Designing a nanobody against a Sphingomonadales integron protein

The site on this integron protein from Sphingomonadales posed a mixed chemical problem. Aromatic rings lay among lysines, serines and exposed backbone, so a binder had to cover nonpolar surface without burying polar groups that lacked partners. The structures and binding effects described here were all computed, and none was measured.

The target sequence was: MLSLLLIGATPASSPVIIGKAGPDLDACLSVGEVGGFKDPAKSFLSVRAAPDTKAREIDRLKGGHWVVMCDDAKDGTWTGIVYAPGDSREMDCGTGSPVESERPYDGPCKSGWVSSKYIKIIAG

The starting binder, a nanobody, was: QVQLVESGGGLVQAGGSLRLSCAASGSVSGINAMGWYRQAPGKQRELVAVITVVDFTSYADSVEGRSTISSDNAKNTVYLQLSSLKPEDTAVYYCNADASDDPFDVVGIEYWGQGTQVTVSS

Predicted starting complex, target first:
């Protein structure tokens, strides 16, 4: 099996891009809240390295966790998010100010991809 | 393992209303959320509305205030009520479902219907 046999397999990784609204607006414009679970005590929303359920799971979010919504993929079925580890409501991730151009997120917080169905916009 | 069948599309005059239905069948017990997307000619498909099994709802800005998504869980069916229709609402409307066998991770396999055409005339 060659390392290039990712053809026909899930994507390995896809960065979350910030700055898509342009250099005059904040790098990411919306905040969302994770929710909609039938068993909120046990359920979670997986965070993936790419916008695909077969991509590597990199984190798990409980209901009530806040996320900065920065990117989208797959016709809006996946949202690229930035979020603080540990504190579900911390938003000091460097996304609340403009960036000069579109770029992969490389700031102090975590980033990844989640299903858009379980995020409700609460600010933006 | 999940089949989605849309209905209720058609030709309607601007200012009118329409109710779209999406019936799910097959392995429906794992469905955690359903939604509606639409694709106008020459445009990318876009989200319209989403509902989860606990009636958590979300709407695109373009239809906020003019649409209601609802579910009848006994029939495994979701509905999209559109009102105050505009010519720019003309599109193929697709039902989507997210179904998982995992008892904890809500995200699973996405399923798509074949689409139903909505045409809004002026």
């Amino acid at each position: 099996m060659l390392s290039l046999l990712l053809i026909g397999a899930t994507p390995a990784s896809s960065p979350v891009i910030i700055g898509k609204a342009g250099p005059d607006l904040d790098a990411c414009l919306s905040v969302g809240e994770v929710g909609g679970f039938k068993d909120p005590a046990k359920s979670f929303l997986s965070v993936r390295a790419a916008p695909d359920t077969k991509a590597r799971e990199i984190d798990r979010l409980k209901g009530g966790h806040w996320v900065v919504m920065c990117d989208d993929a797959k016709d809006g079925t996946w949202t690229g998010i930035v979020y603080a580890p540990g504190d579900s409501r911390e938003m000091d991730c460097g996304t609340g100010s403009p960036v000069e151009s579109e770029r992969p997120y490389d700031g102090p917080c975590k980033s990844g991809w989640v299903s858009s169905k379980y995020i409700k916009i609460i600010a933006g | 393992q999940v089949q989605l069948v849309e209905s209720g599309g058609g030709l309607v005059q601007a200012g009118g209303s329409l109710r779209l239905s999406c019936a799910a069948s097959g392995s429906v017990s794992g469905i955690n959320a359903m939604g509606w997307y639409r694709q106008a000619p020459g445009k990318q498909r876009e989200l319209v509305a989403v509902i989860t099994v606990v009636d958590f709802t979300s709407y695109a800005d373009s239809v906020e205030g003019r649409s209601t998504i609802s579910s009848d869980n006994a029939k495994n069916t979701v509905y999209l009520q559109l009102s105050s229709l505009k010519p720019e609402d003309t599109a193929v409307y697709y039902c989507n479902a997210d179904a998982s066998d995992d008892p904890f991770d809500v995200v699973g396999i996405e399923y798509w219907g074949q689409g139903t055409q909505v045409t809004v005339s002026s």

Numbering runs sequentially along each chain, without an antibody scheme. All changes were in the binder, and each mutant was compared with the template, the best design up to that point. Initially, the binder's CDR2 loop lay against target residues G35 to K38 and Y118 to K120, while CDR3 ran alongside target F44 to S46 and reached K117.

F56N+V107N was predicted to destabilize the complex greatly. In CDR2, F56 had covered target G35, G36 and Y118 to K120, while V107 in CDR3 had rested on target W78, S115 and Y118. Both asparagines only grazed the target, suggesting that nonpolar packing was lost without polar compensation.

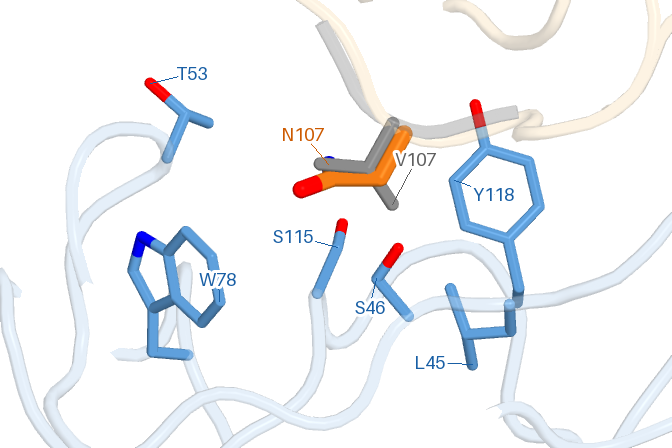
V107N near target L45, S46, W78 and Y118, with the old side chain gray, the new one orange and target residues blue. Throughout, dashed lines are the polar contacts of just the one model drawn; the discussion ignores those that don't recur across predictions.

With P103Q+G108E, predicted affinity decreased. Both CDR3 positions had been peripheral. Q103 gained a backbone hydrogen bond to target S43, and E108, like the glycine, only brushed target T53. Elsewhere, polar contacts with target K117 appeared and some packing disappeared, leaving no clear explanation.

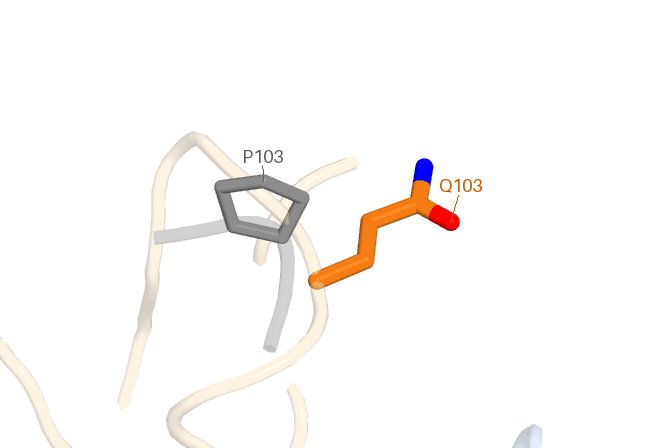
P103Q, with no target residue near enough to be drawn.

V50E+V54L was far less likely to bind, by the model, and had no reliable placement. These CDR2 valines had packed against target K117 and G36 to K38, respectively. Glutamate can pair with lysine, but here it may have been too buried, or the leucine too bulky.

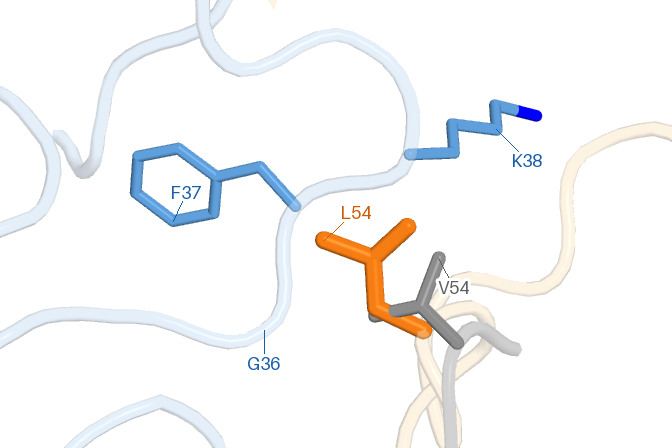
V54L laid onto the template's pose, beside target G36, F37 and K38.

Predicted binding was weaker for F56L+V107L. L56 kept target G35, G36 and K120 but lost Y118 and I119. L107 shifted from target S115 and Y118 toward S46 and T53, and binder D105 lost its hydrogen bond to S46. Staying hydrophobic was apparently not enough without a matching shape.

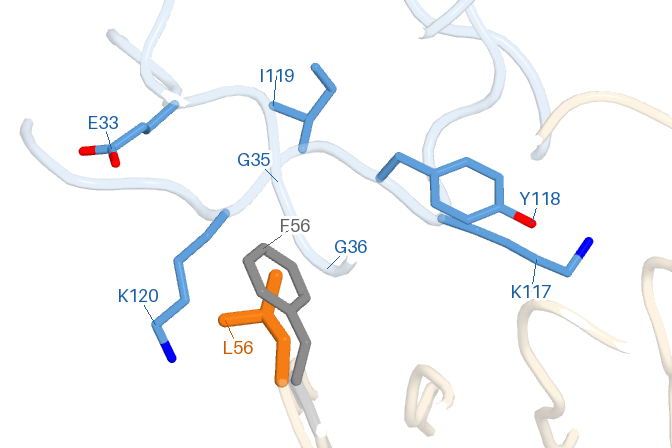
F56L beside target G35, G36, Y118, I119 and K120.

F56L+F104N also lowered predicted affinity. L56 again missed target Y118 and I119. In CDR3, N104 preserved the phenylalanine's backbone hydrogen bond and packing with target F44 but no longer reached K42. Either ring could have mattered, since both replacements covered less surface. The starting design remained the template.

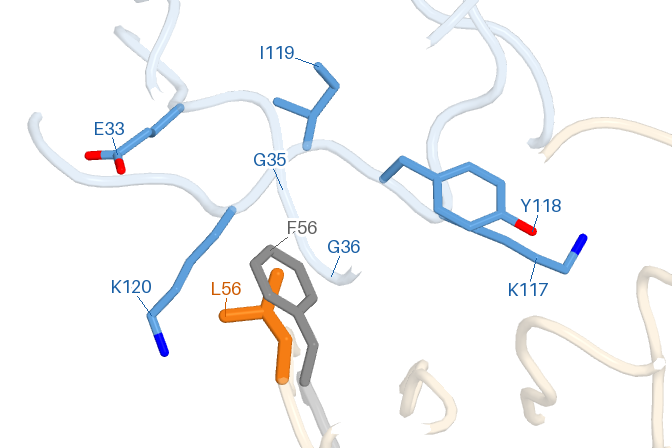
F56L with target G35, G36 and K117 to K120.

V53A+V54G was predicted to stabilize the complex and became the template. A53 still touched target K38. G54 gave up the valine's packing on target G36 to K38 and formed a backbone-to-backbone hydrogen bond with G36. Smaller residues plausibly let CDR2 approach more closely. Binder D105 also gained a hydrogen bond to the backbone of target S46, although some contacts with D75 and T77 were lost.

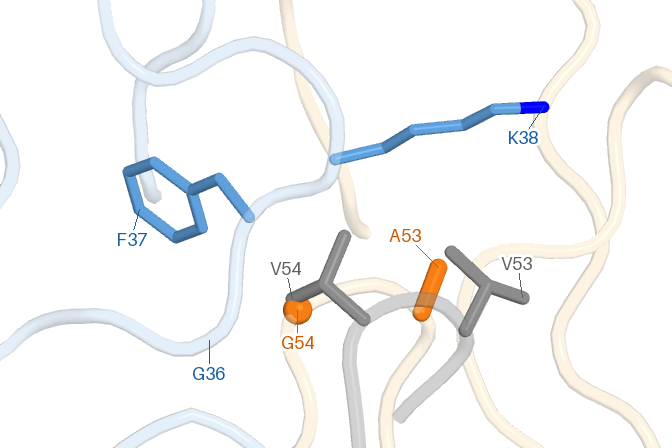
V53A and V54G beside target G36, F37 and K38.

For T57I+D98Y, predicted binding was much weaker, and the model could not place the binder with confidence. T57 in CDR2 had scarcely touched target K120, whereas D98 in CDR3 had lain against K117 and hydrogen-bonded to Y118. Putting a large neutral ring in place of a carboxylate beside a lysine seemed the likelier cause.

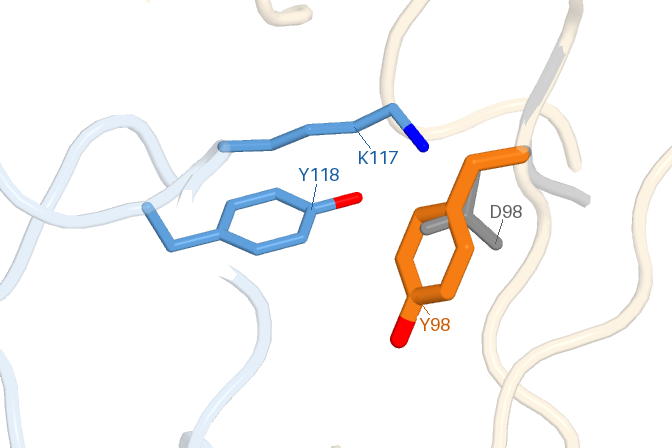
D98Y superimposed on the template's pose, near target K117 and Y118.

D98G+V106L sharply decreased predicted affinity and left the pose uncertain. Glycine removed the same carboxylate. V106 in CDR3 had fitted against target F37, L45 and Y118 while its backbone bonded to F44 and Y118, an arrangement that a longer leucine might have disturbed.

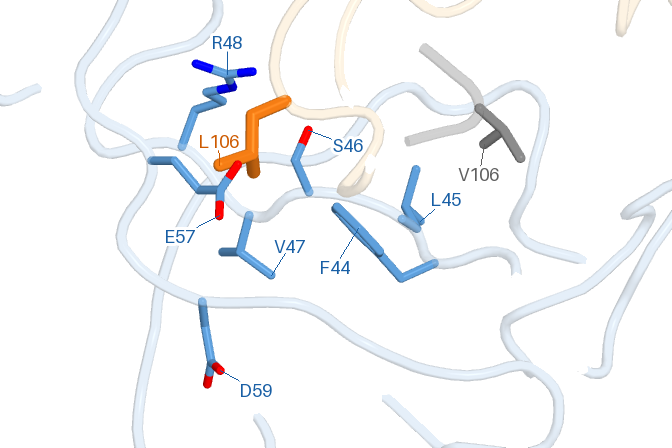
V106L placed on the template's pose, near target F44 to R48.

By the model, A33H+N96S was much less likely to bind, with no dependable pose. A33 in CDR1 had sat against target K117 and Y118, and N96 in CDR3 had only just reached K117. Histidine may have crowded the space that alanine filled.

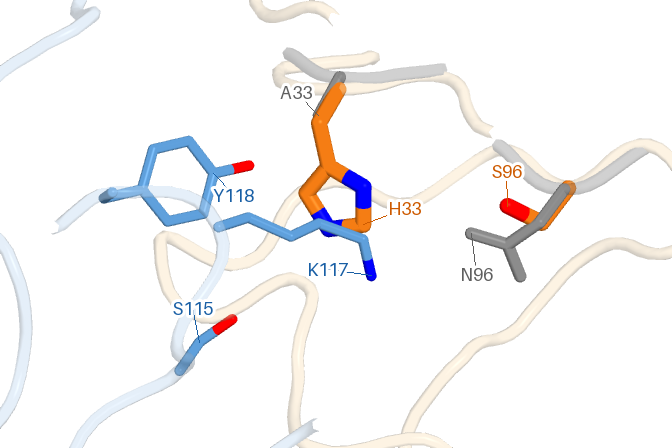
A33H and N96S laid onto the template's pose, with target S115, K117 and Y118.

G54T+V107G was predicted to destabilize the complex severely, and no convincing pose emerged. Threonine put a branched side chain back where G54 bonded to target G36, while glycine removed the packing of V107 on target T53, S115 and Y118. Either change could have been responsible.

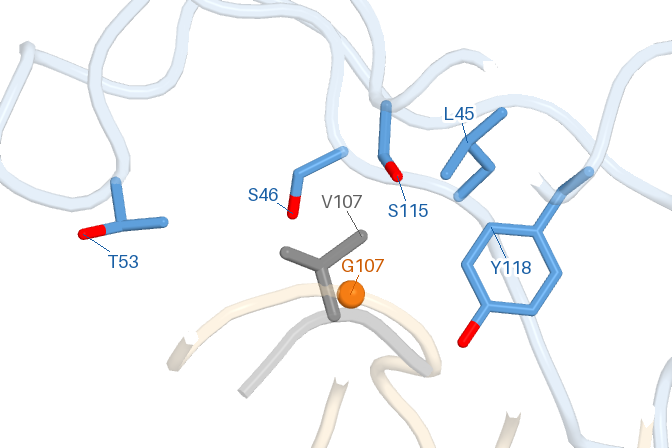
V107G near target L45, S46, T53, S115 and Y118.

Predicted affinity fell steeply with A33V+V50D, which also lacked a trustworthy pose. Both original residues had packed on target K117. As in earlier mutants, more bulk at 33 or an acid at 50 accompanied a large loss, suggesting a tight, nonpolar space, though neither was tested alone.

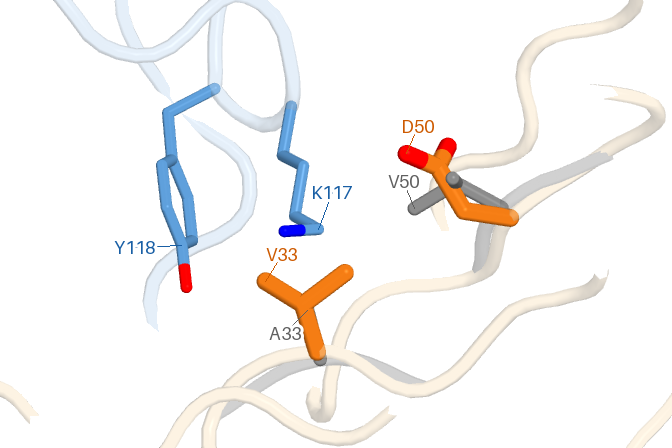
A33V and V50D overlaid on the template's pose, beside target K117 and Y118.

V107N+E110N increased predicted affinity and was carried forward. Unlike the valine, N107 hydrogen-bonded to the side chain of target S46 and the backbones of S46 and S115, while packing on L45 and W78. N110, also in CDR3, replaced a salt bridge to target K117 with a hydrogen bond and touched T77. Binder framework residue R45 gained a salt bridge to target D75. V107N had earlier accompanied a large loss, but with F56N and on another template, so its value probably depended on the amide being held where it could find partners.

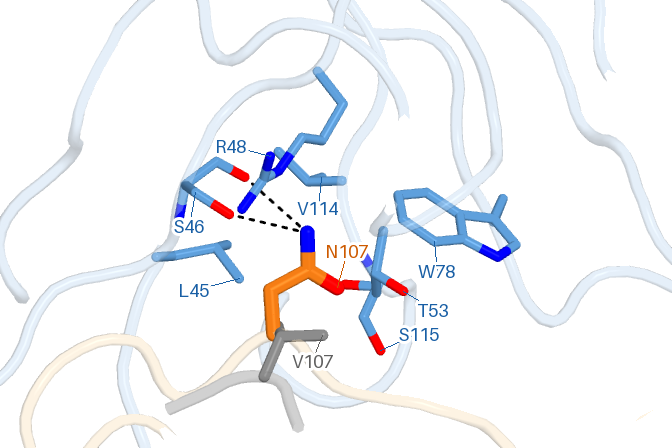
V107N among target L45, S46, W78 and S115.

Predicted binding was stronger with T57S+D98E, which became the template. Neither residue at 57 made a steady contact. E98 kept the aspartate's hydrogen bond to target S115, lost its contacts with Y118 and formed a salt bridge with K117, while binder N32 exchanged packing on Y118 for a backbone hydrogen bond. The acid's longer reach was a plausible explanation, although it was not isolated.

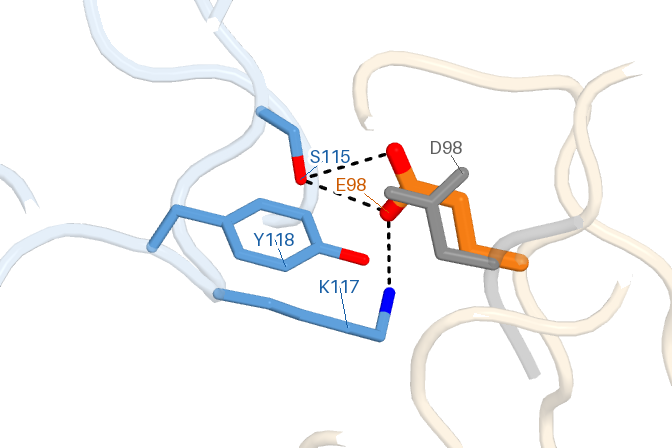
D98E beside target S115, K117 and Y118.

G54L+D105Y was far less likely to bind, by the model, and its placement was unresolved. D105 in CDR3 had hydrogen-bonded to target S46 and formed a salt bridge with R48, despite the like charge of nearby E57. Tyrosine removed the binder's charge there, and leucine may have obstructed the approach to target G36.

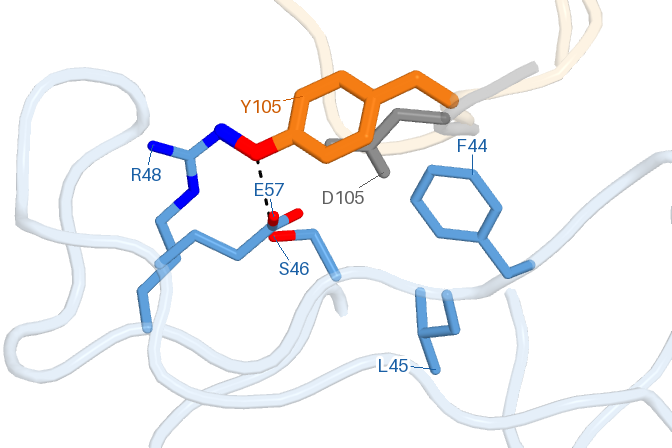
D105Y near target F44, S46, R48 and E57.

F104S+D105W produced a large decrease in predicted affinity. S104 still touched target F44 but lost K42 and the backbone bond to F44. W105 packed on target F37, S43 and F44, abandoning S46 and R48. Binder V106 and N107 also lost hydrogen bonds, suggesting that this whole stretch of CDR3 had been dislodged.

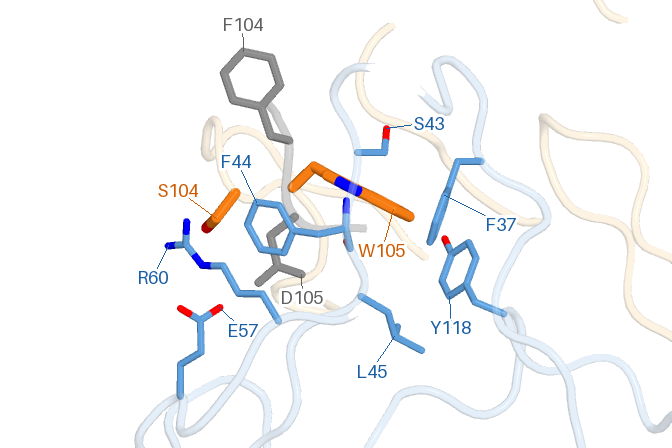
D105W and F104S near target F37, S43, F44 and L45.

V50I+D105S was predicted to destabilize the complex markedly. I50 packed on target K117 as valine had. S105 retained a hydrogen bond to target S46 but lost the bond to its backbone and the R48 salt bridge, and binder N107 lost contacts too. Because even a small polar replacement fared poorly, the carboxylate probably mattered, though V50I may have contributed.

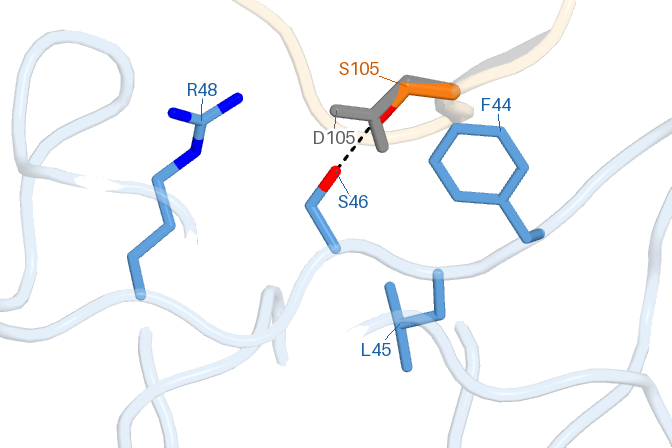
D105S beside target F44, L45, S46 and R48.

The best design carried V53A+V54G+T57S+D98E+V107N+E110N. Its modelled interface was confident, and its predicted binding was much stronger than that of the starting design.

Its sequence was: QVQLVESGGGLVQAGGSLRLSCAASGSVSGINAMGWYRQAPGKQRELVAVITAGDFSSYADSVEGRSTISSDNAKNTVYLQLSSLKPEDTAVYYCNAEASDDPFDVNGINYWGQGTQVTVSS

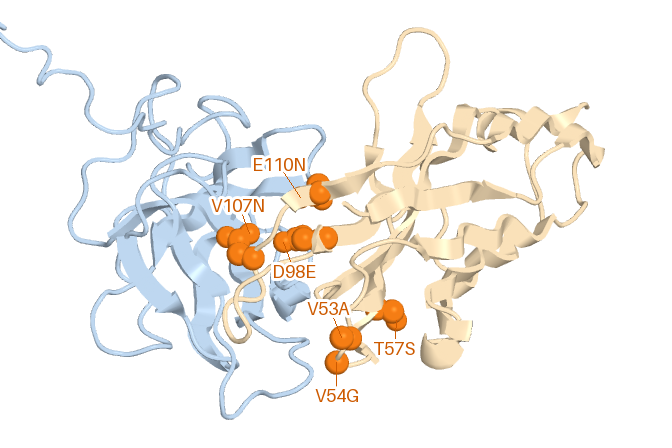
The final complex, with the target pale blue, the binder pale orange and side chains that differ from the start as orange spheres.

Because changes came in pairs, the preferences at individual positions remain inferences. In CDR3, the predictions favored acids at 98 and 105 facing target K117 and R48, phenylalanine at 104 and valine at 106 along the backbone of target F44, and asparagine at 107, together with N110, where it could bond to target S46 and S115. In CDR2, they favored small residues at 53 and 54 beside target G36 to K38, and an aromatic ring at 56 against target I119 and K120. Next to target K117, they favored alanine at 33 and valine at 50. They argued against added bulk at 33, 54 or 106, acids at 50, and removal of the charge at 98 or 105.